# Antibody mutations against a Bacteroidales winged helix-turn-helix protein

The target is a winged helix-turn-helix domain-containing protein from Bacteroidales, or possibly one domain of it.

Target sequence: MDKNRIGQNAGILWHVMDSNRDNRVWNMEDLRQASGLNEPDFYAAIGWLARENKVDFGEDGITHRDTVGLLVEFFH

Starting antibody Fv: VH: QVQLQESGPGLVKPSQTLSLTCSFSGFSLSDSSIQIGWIRQPSGKGLEWLAYIFGNDDKGYNPSLKSRLTISKDTSKNQVSLKITSVTAADTAVYFCARRFLLGYAYWGQGTLVTVSS VL: DIQMTQSTSSLSASVGDRVTITCRASQLITKIVAWYQQKPGKAVKLLIYYADTLQSGVPSRFSGSGSGTDYTLTISSLQQEDFATYFCQQSLRLPFTFGQGTKLEIK

Predicted complex (target, then binder):
């Protein structure tokens, strides 16, 4: 695990979420499966995006599963 | 040049354990990010995803078959194995292994036929 | 489980035709769809991933489109080597699932 790998993986997550702007909230495991990343690589990349303030976290009100989505204010 | 090749027993009796091996070249599972999957196809039918394994040993299984499936790897031999316990005629299929690239299985073996017959 | 349905199991066409193959998901799958080509005696070939991204080495006559639950594979001018069976696949959630296939036959 190194910084370049984490950054590249964050770019993959960004691409997956950005390409589906109408789906603003992802179940965390659904996003991991969609990204093709293993578990440690996925959470390291999520941490990278969170540190850059590009994502926000929540909980599905019905299932109580963890969620993640792009912050809306990054749109221009 | 990424290559994968499946090997299996050809014929297995009902209730026995089916063991399959995927041997590959052009990459190593020492790279923890690489994913190898197993997919099967019954004669004249569609494809059914079975399992995946990553180089770091992260795994996923088809939930309908999970109690019967075991995926494992041997990094030094460049092999991934799949075992299916308690086989029936429904497990007769061509079995493929494949390596995932980005968001699809980009490299496939040619498949190996396994017949479950009494 | 997310079901992927290819409503057409077999399709006849001539060289030069424009061909469209459809795939419908039972749930929203956010474009996490791949298309594969299968010929007897050959390895399965990835054509399209992420609904519309062409895999390296795949001819530009192949294209993909769609969103939500409805996805298509298009061959703009059919060639002799394109007669094969085509499968869609979702990889949003386990189990990853394939459509039942559409066999493209020469007319």

The site spans helices and loops, mainly from Val16 to Asp41, plus Arg5. Antibody residues carry H: (heavy) or L: (light), target residues have no prefix, and numbering is sequential along each chain. All structures and binding outcomes here are computed predictions, not measurements. The starting Fv is the first running best.

## Mutant 1

Problem: L:Leu28, in CDR-L1, makes no lasting target contact. Is L:Leu28 to Arg predicted to bind less well than the running best?

Solution: No, about as well, and it is not kept. The arginine forms a salt bridge with Asp22, but H:Arg100 loses its hydrogen bond to the Gln33 backbone, perhaps cancelling the benefit.

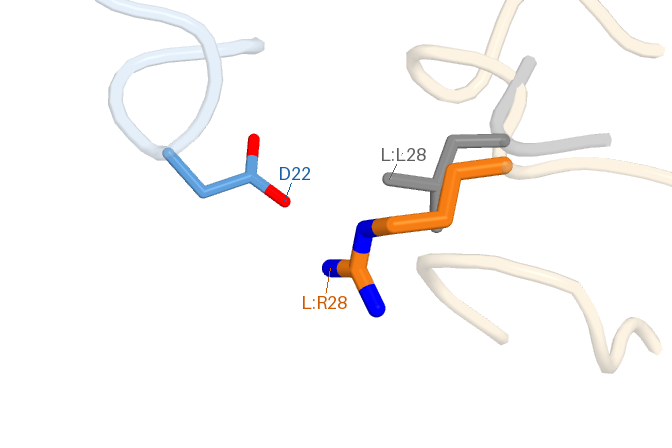
L:Leu28 to Arg beside Asp22, with the old side chain gray, the new one orange and the target blue. The close-ups each come from a single predicted structure, whose polar contacts are dashed; the text counts only contacts that most of the models share.

## Mutant 2

Problem: H:Tyr52, in CDR-H2, hydrogen-bonds to Gln33. Is H:Tyr52 to Leu predicted to be a stronger binder, a weaker one, or no different?

Solution: Much weaker, with no reliable modelled complex. Leucine cannot make that hydrogen bond and lacks the ring, either of which may matter.

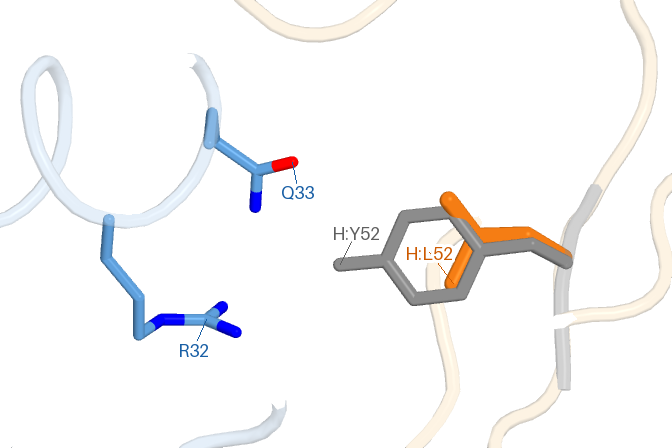
H:Tyr52 to Leu, overlaid on the earlier pose near Arg32 and Gln33.

## Mutant 3

Problem: L:Ile32, in CDR-L1, rests against Ala34. Is predicted binding gained or reduced with L:Ile32 to Trp?

Solution: Reduced. The new contacts are uncertain, but the indole is probably too bulky for the space beside Ala34.

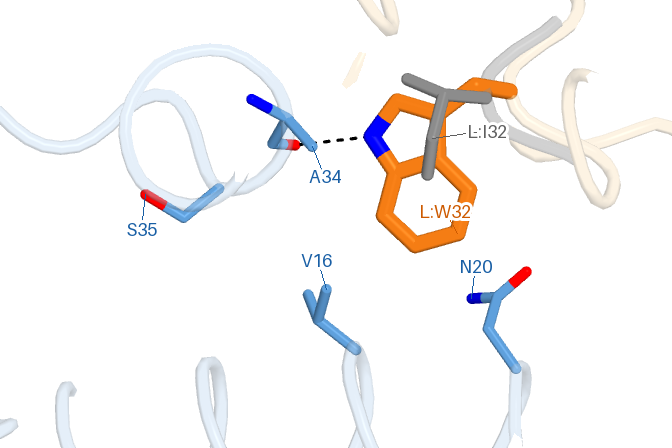
L:Ile32 to Trp among Val16, Asn20, Ala34 and Ser35.

## Mutant 4

Problem: H:Arg100, in CDR-H3, hydrogen-bonds to the Gln33 backbone. Is H:Arg100 to Tyr expected to bind less well than the running best?

Solution: Yes, far less well, and its placement is unresolved. A rigid ring probably cannot reach the backbone carbonyl as flexible arginine does.

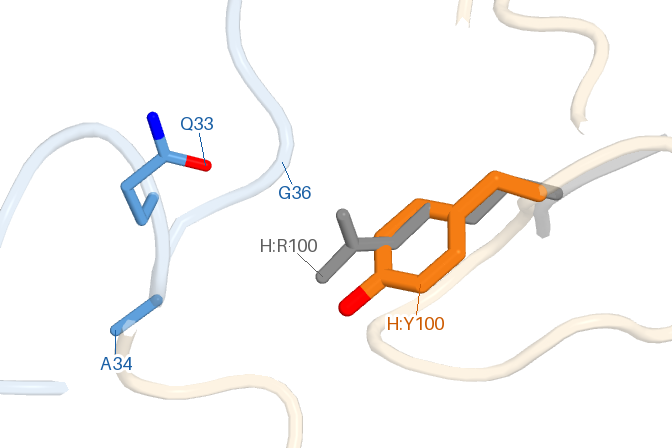
H:Arg100 to Tyr near Gln33, Ala34 and Gly36.

## Mutant 5

Problem: H:Tyr52 to Ser replaces the hydrogen-bond partner of Gln33. Does the prediction class it as stronger, weaker or unchanged?

Solution: Much weaker, without a dependable structure. Serine keeps a hydroxyl but is probably too short to deliver it to Gln33.

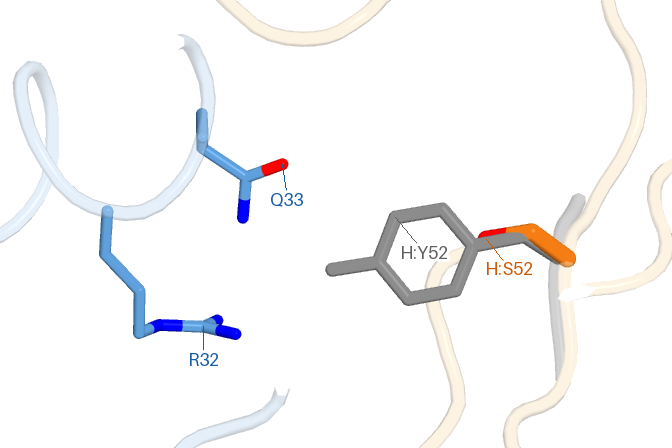
H:Tyr52 to Ser with Arg32 and Gln33.

## Mutant 6

Problem: L:Arg93, in CDR-L3, lies against Asp30 and forms a salt bridge with it. Does modelled binding rise or fall with L:Arg93 to Leu?

Solution: It falls. The complex is uncertain, but losing the charge pair is the likely cost.

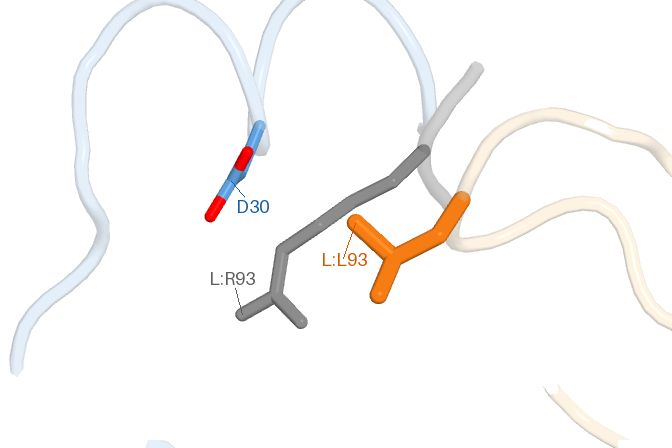
L:Arg93 to Leu beside Asp30.

## Mutant 7

Problem: H:Ser33, in CDR-H1, only grazes Arg5, Asn38 and Asp41. Is H:Ser33 to Leu predicted to bind less well than the running best?

Solution: Yes, far less well. No trustworthy arrangement emerges, though a larger, nonpolar side chain may crowd this polar corner.

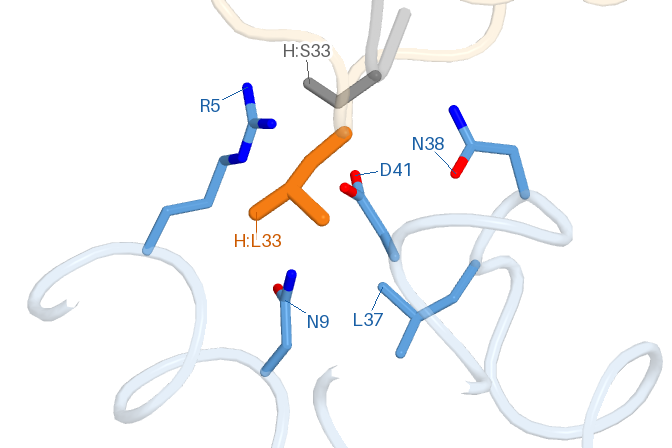
H:Ser33 to Leu near Arg5, Asn38 and Asp41.

## Mutant 8

Problem: L:Ser91, in CDR-L3, brushes Gln33 and Ala34. Does L:Ser91 to His make predicted binding stronger, weaker or no different?

Solution: Stronger, and this becomes the running best. Histidine still makes only light contact with both residues, but H:Arg100 gains a hydrogen bond to the Ala34 backbone and L:Phe96 settles against Gln33. The benefit may be indirect, through better positioning of these side chains.

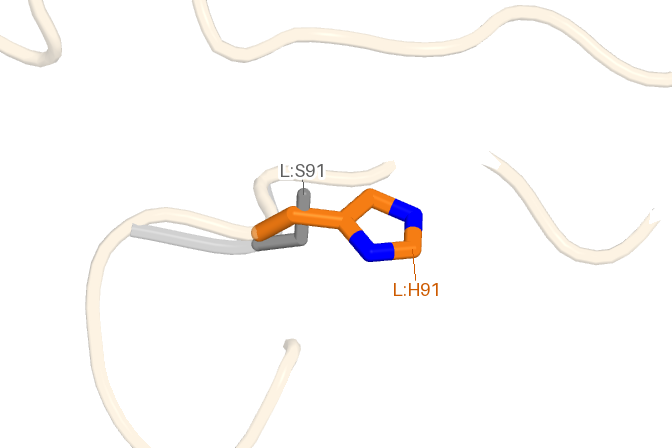
Close-up of L:Ser91 to His.

## Mutant 9

Problem: H:Arg100 now hydrogen-bonds to the backbone at Gln33 and Ala34. Is computed binding gained or reduced with H:Arg100 to Gln?

Solution: Reduced. Glutamine loses those bonds and merely skims Gly36. It can donate hydrogen bonds, but seems to lack the reach or charge needed here.

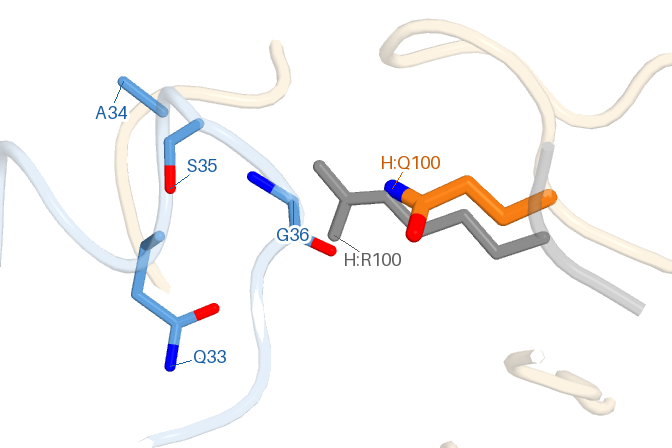
H:Arg100 to Gln alongside Gln33 through Gly36.

## Mutant 10

Problem: L:Leu92, in CDR-L3, sits against Asp30. Is L:Leu92 to His expected to bind less well than the running best?

Solution: Yes, less well. Histidine makes only glancing contact with Asp30, Gln33 and Ala34. The backbone hydrogen bond to Asn20 shifts from L:Thr30 to L:Lys31, and H:Arg100 loses its bonds to the target backbone. Leucine may help seat the wider interface.

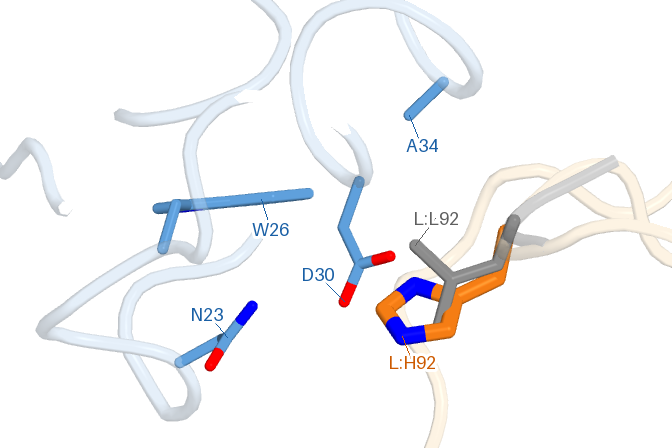
L:Leu92 to His among Asn23, Trp26, Asp30 and Ala34.

## Mutant 11

Problem: L:Ile32 to Arg changes a side chain that leans on Ala34. Is the predicted binder stronger, weaker or unchanged?

Solution: Much weaker, and its binding mode is unclear. A long, charged side chain probably fits poorly into this small nonpolar contact.

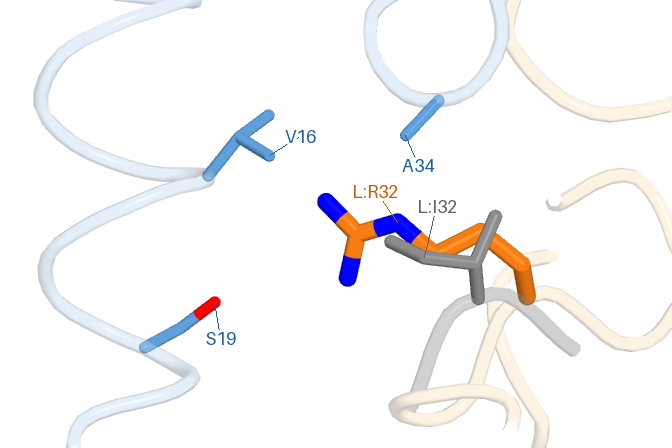
L:Ile32 to Arg near Val16, Ser19 and Ala34.

## Mutant 12

Problem: H:Asn56, in CDR-H2, lies against Asn38. Does predicted binding rise or fall with H:Asn56 to Asp?

Solution: It falls sharply, leaving no reliable contacts to inspect. The shape hardly changes, so charge is the likely cause: H:Asp58 already sits close to Glu39, and another carboxylate could add repulsion.

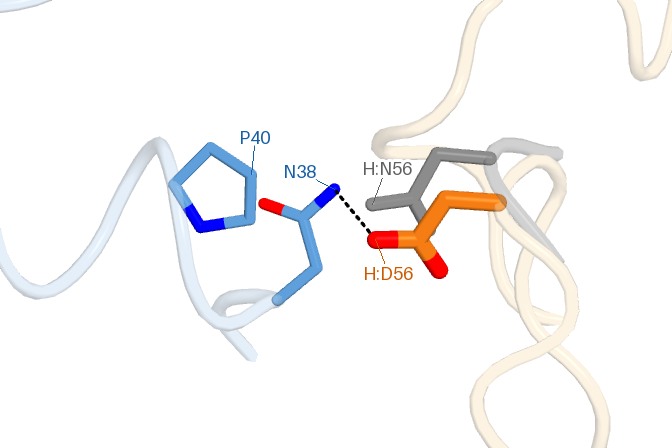
H:Asn56 to Asp with Asn38 and Pro40.

## Mutant 13

Problem: H:Phe54, in CDR-H2, covers Gly36, Leu37 and Asn38. Is H:Phe54 to Met predicted to bind less well than the running best?

Solution: Yes, far less well, with an uncertain structure. Methionine is hydrophobic too, but probably cannot replace a flat ring against this loop.

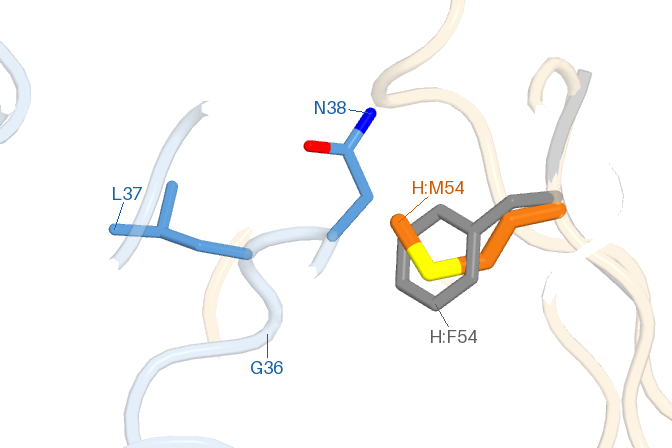
H:Phe54 to Met, overlaid on the earlier pose beside Gly36, Leu37 and Asn38.

## Mutant 14

Problem: L:Thr30, in CDR-L1, contacts Asn23 and Trp26, and its backbone hydrogen-bonds to Asn20. Does the prediction class L:Thr30 to Ser as stronger, weaker or unchanged?

Solution: Much stronger, and it joins L:His91 in the running best. Serine keeps the Asn20 bond and Trp26 contact but eases off Asn23, while L:Tyr50 gains a hydrogen bond to Ser19. Removing a methyl may let the light chain settle better, though the contacts do not fully explain so large a gain.

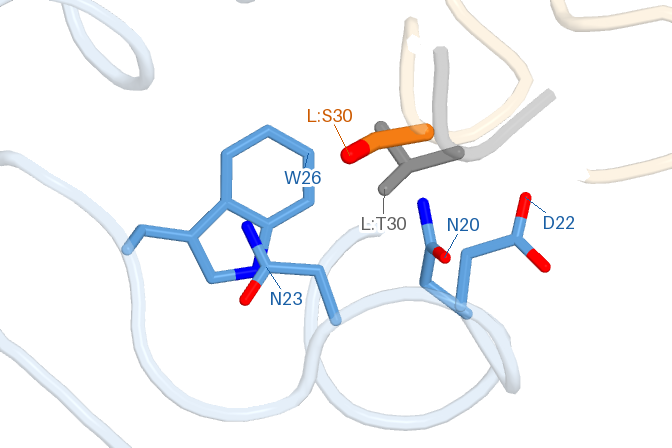
L:Thr30 to Ser among Asn20, Asp22, Asn23 and Trp26.

## Mutant 15

Problem: L:Lys31, in CDR-L1, has only faint contact with Ser19, Asn20 and Asp22. Is modelled binding gained or reduced with L:Lys31 to Leu?

Solution: Gained, and the mutation is carried forward. Leucine nestles against Asn20, Arg21 and Asp22, and L:Ser30 meets Asn23. Arg21 gains a salt bridge with L:Asp52 and a hydrogen bond to the backbone of framework residue L:Gly66. Removing lysine's positive charge may let Arg21 approach.

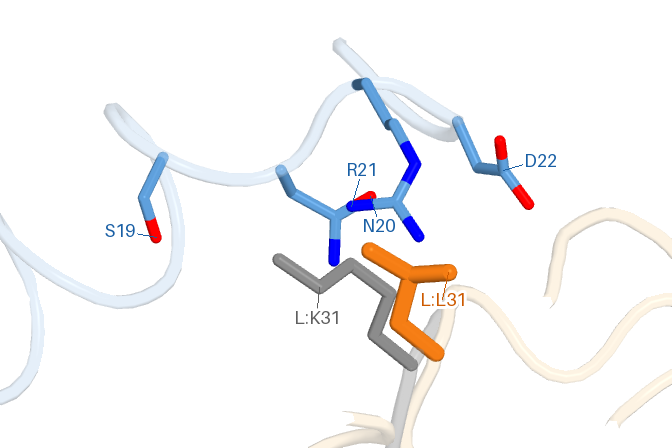
L:Lys31 to Leu alongside Ser19 through Asp22.

## Mutant 16

Problem: H:Tyr52 now both rests on Gln33 and hydrogen-bonds to it. Is H:Tyr52 to Gly expected to bind less well than the running best?

Solution: Yes, far less well, with no dependable complex. As with leucine and serine, the likely loss is a hydroxyl held out on a ring.

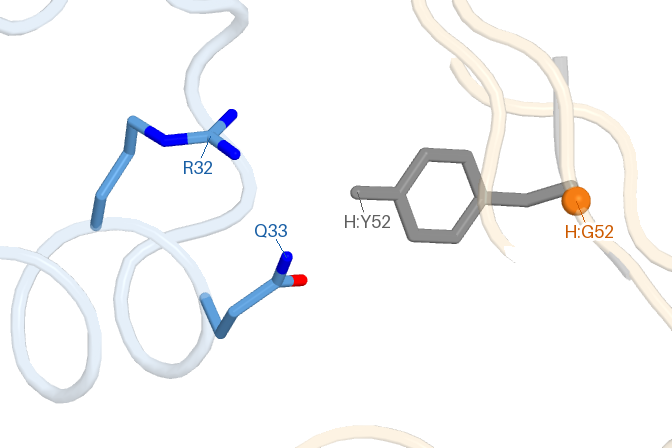
H:Tyr52 to Gly, overlaid on the earlier pose near Arg32 and Gln33.

## What does this target want from a binder?

The best design combines L:Ser91 to His, L:Thr30 to Ser and L:Lys31 to Leu, and is predicted to bind far better than the start.

Its sequence: VH: QVQLQESGPGLVKPSQTLSLTCSFSGFSLSDSSIQIGWIRQPSGKGLEWLAYIFGNDDKGYNPSLKSRLTISKDTSKNQVSLKITSVTAADTAVYFCARRFLLGYAYWGQGTLVTVSS VL: DIQMTQSTSSLSASVGDRVTITCRASQLISLIVAWYQQKPGKAVKLLIYYADTLQSGVPSRFSGSGSGTDYTLTISSLQQEDFATYFCQQHLRLPFTFGQGTKLEIK

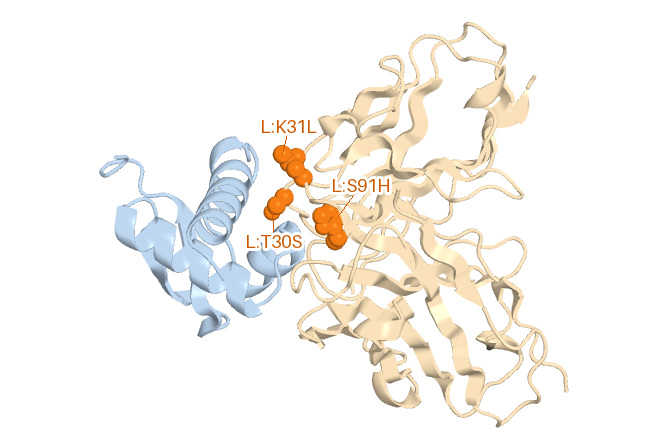
The final complex, with the target pale blue, the antibody pale orange and the mutated side chains as orange spheres.

On the heavy chain, the predictions favor the ring and hydroxyl of H:Tyr52 at Gln33, aromatic H:Phe54 over Gly36 to Asn38, and long, positive H:Arg100 reaching the backbone at Gln33 and Ala34. Near Asn38, they prefer small H:Ser33 and neutral H:Asn56.

On the light chain, they favor small L:Ser30 and nonpolar L:Leu31 along the loop from Asn20 to Asn23, with L:Ile32 and L:His91 beside Ala34. At Asp30, they prefer aliphatic L:Leu92 and positive L:Arg93.

The predictions argue against a bulky ring or long charged side chain in place of L:Ile32, a larger nonpolar residue at H:Ser33, an acid at H:Asn56, and giving up the CDR-H2 aromatics, H:Arg100 or L:Arg93. An added salt bridge at the edge, as with L:Arg28, need not improve predicted binding.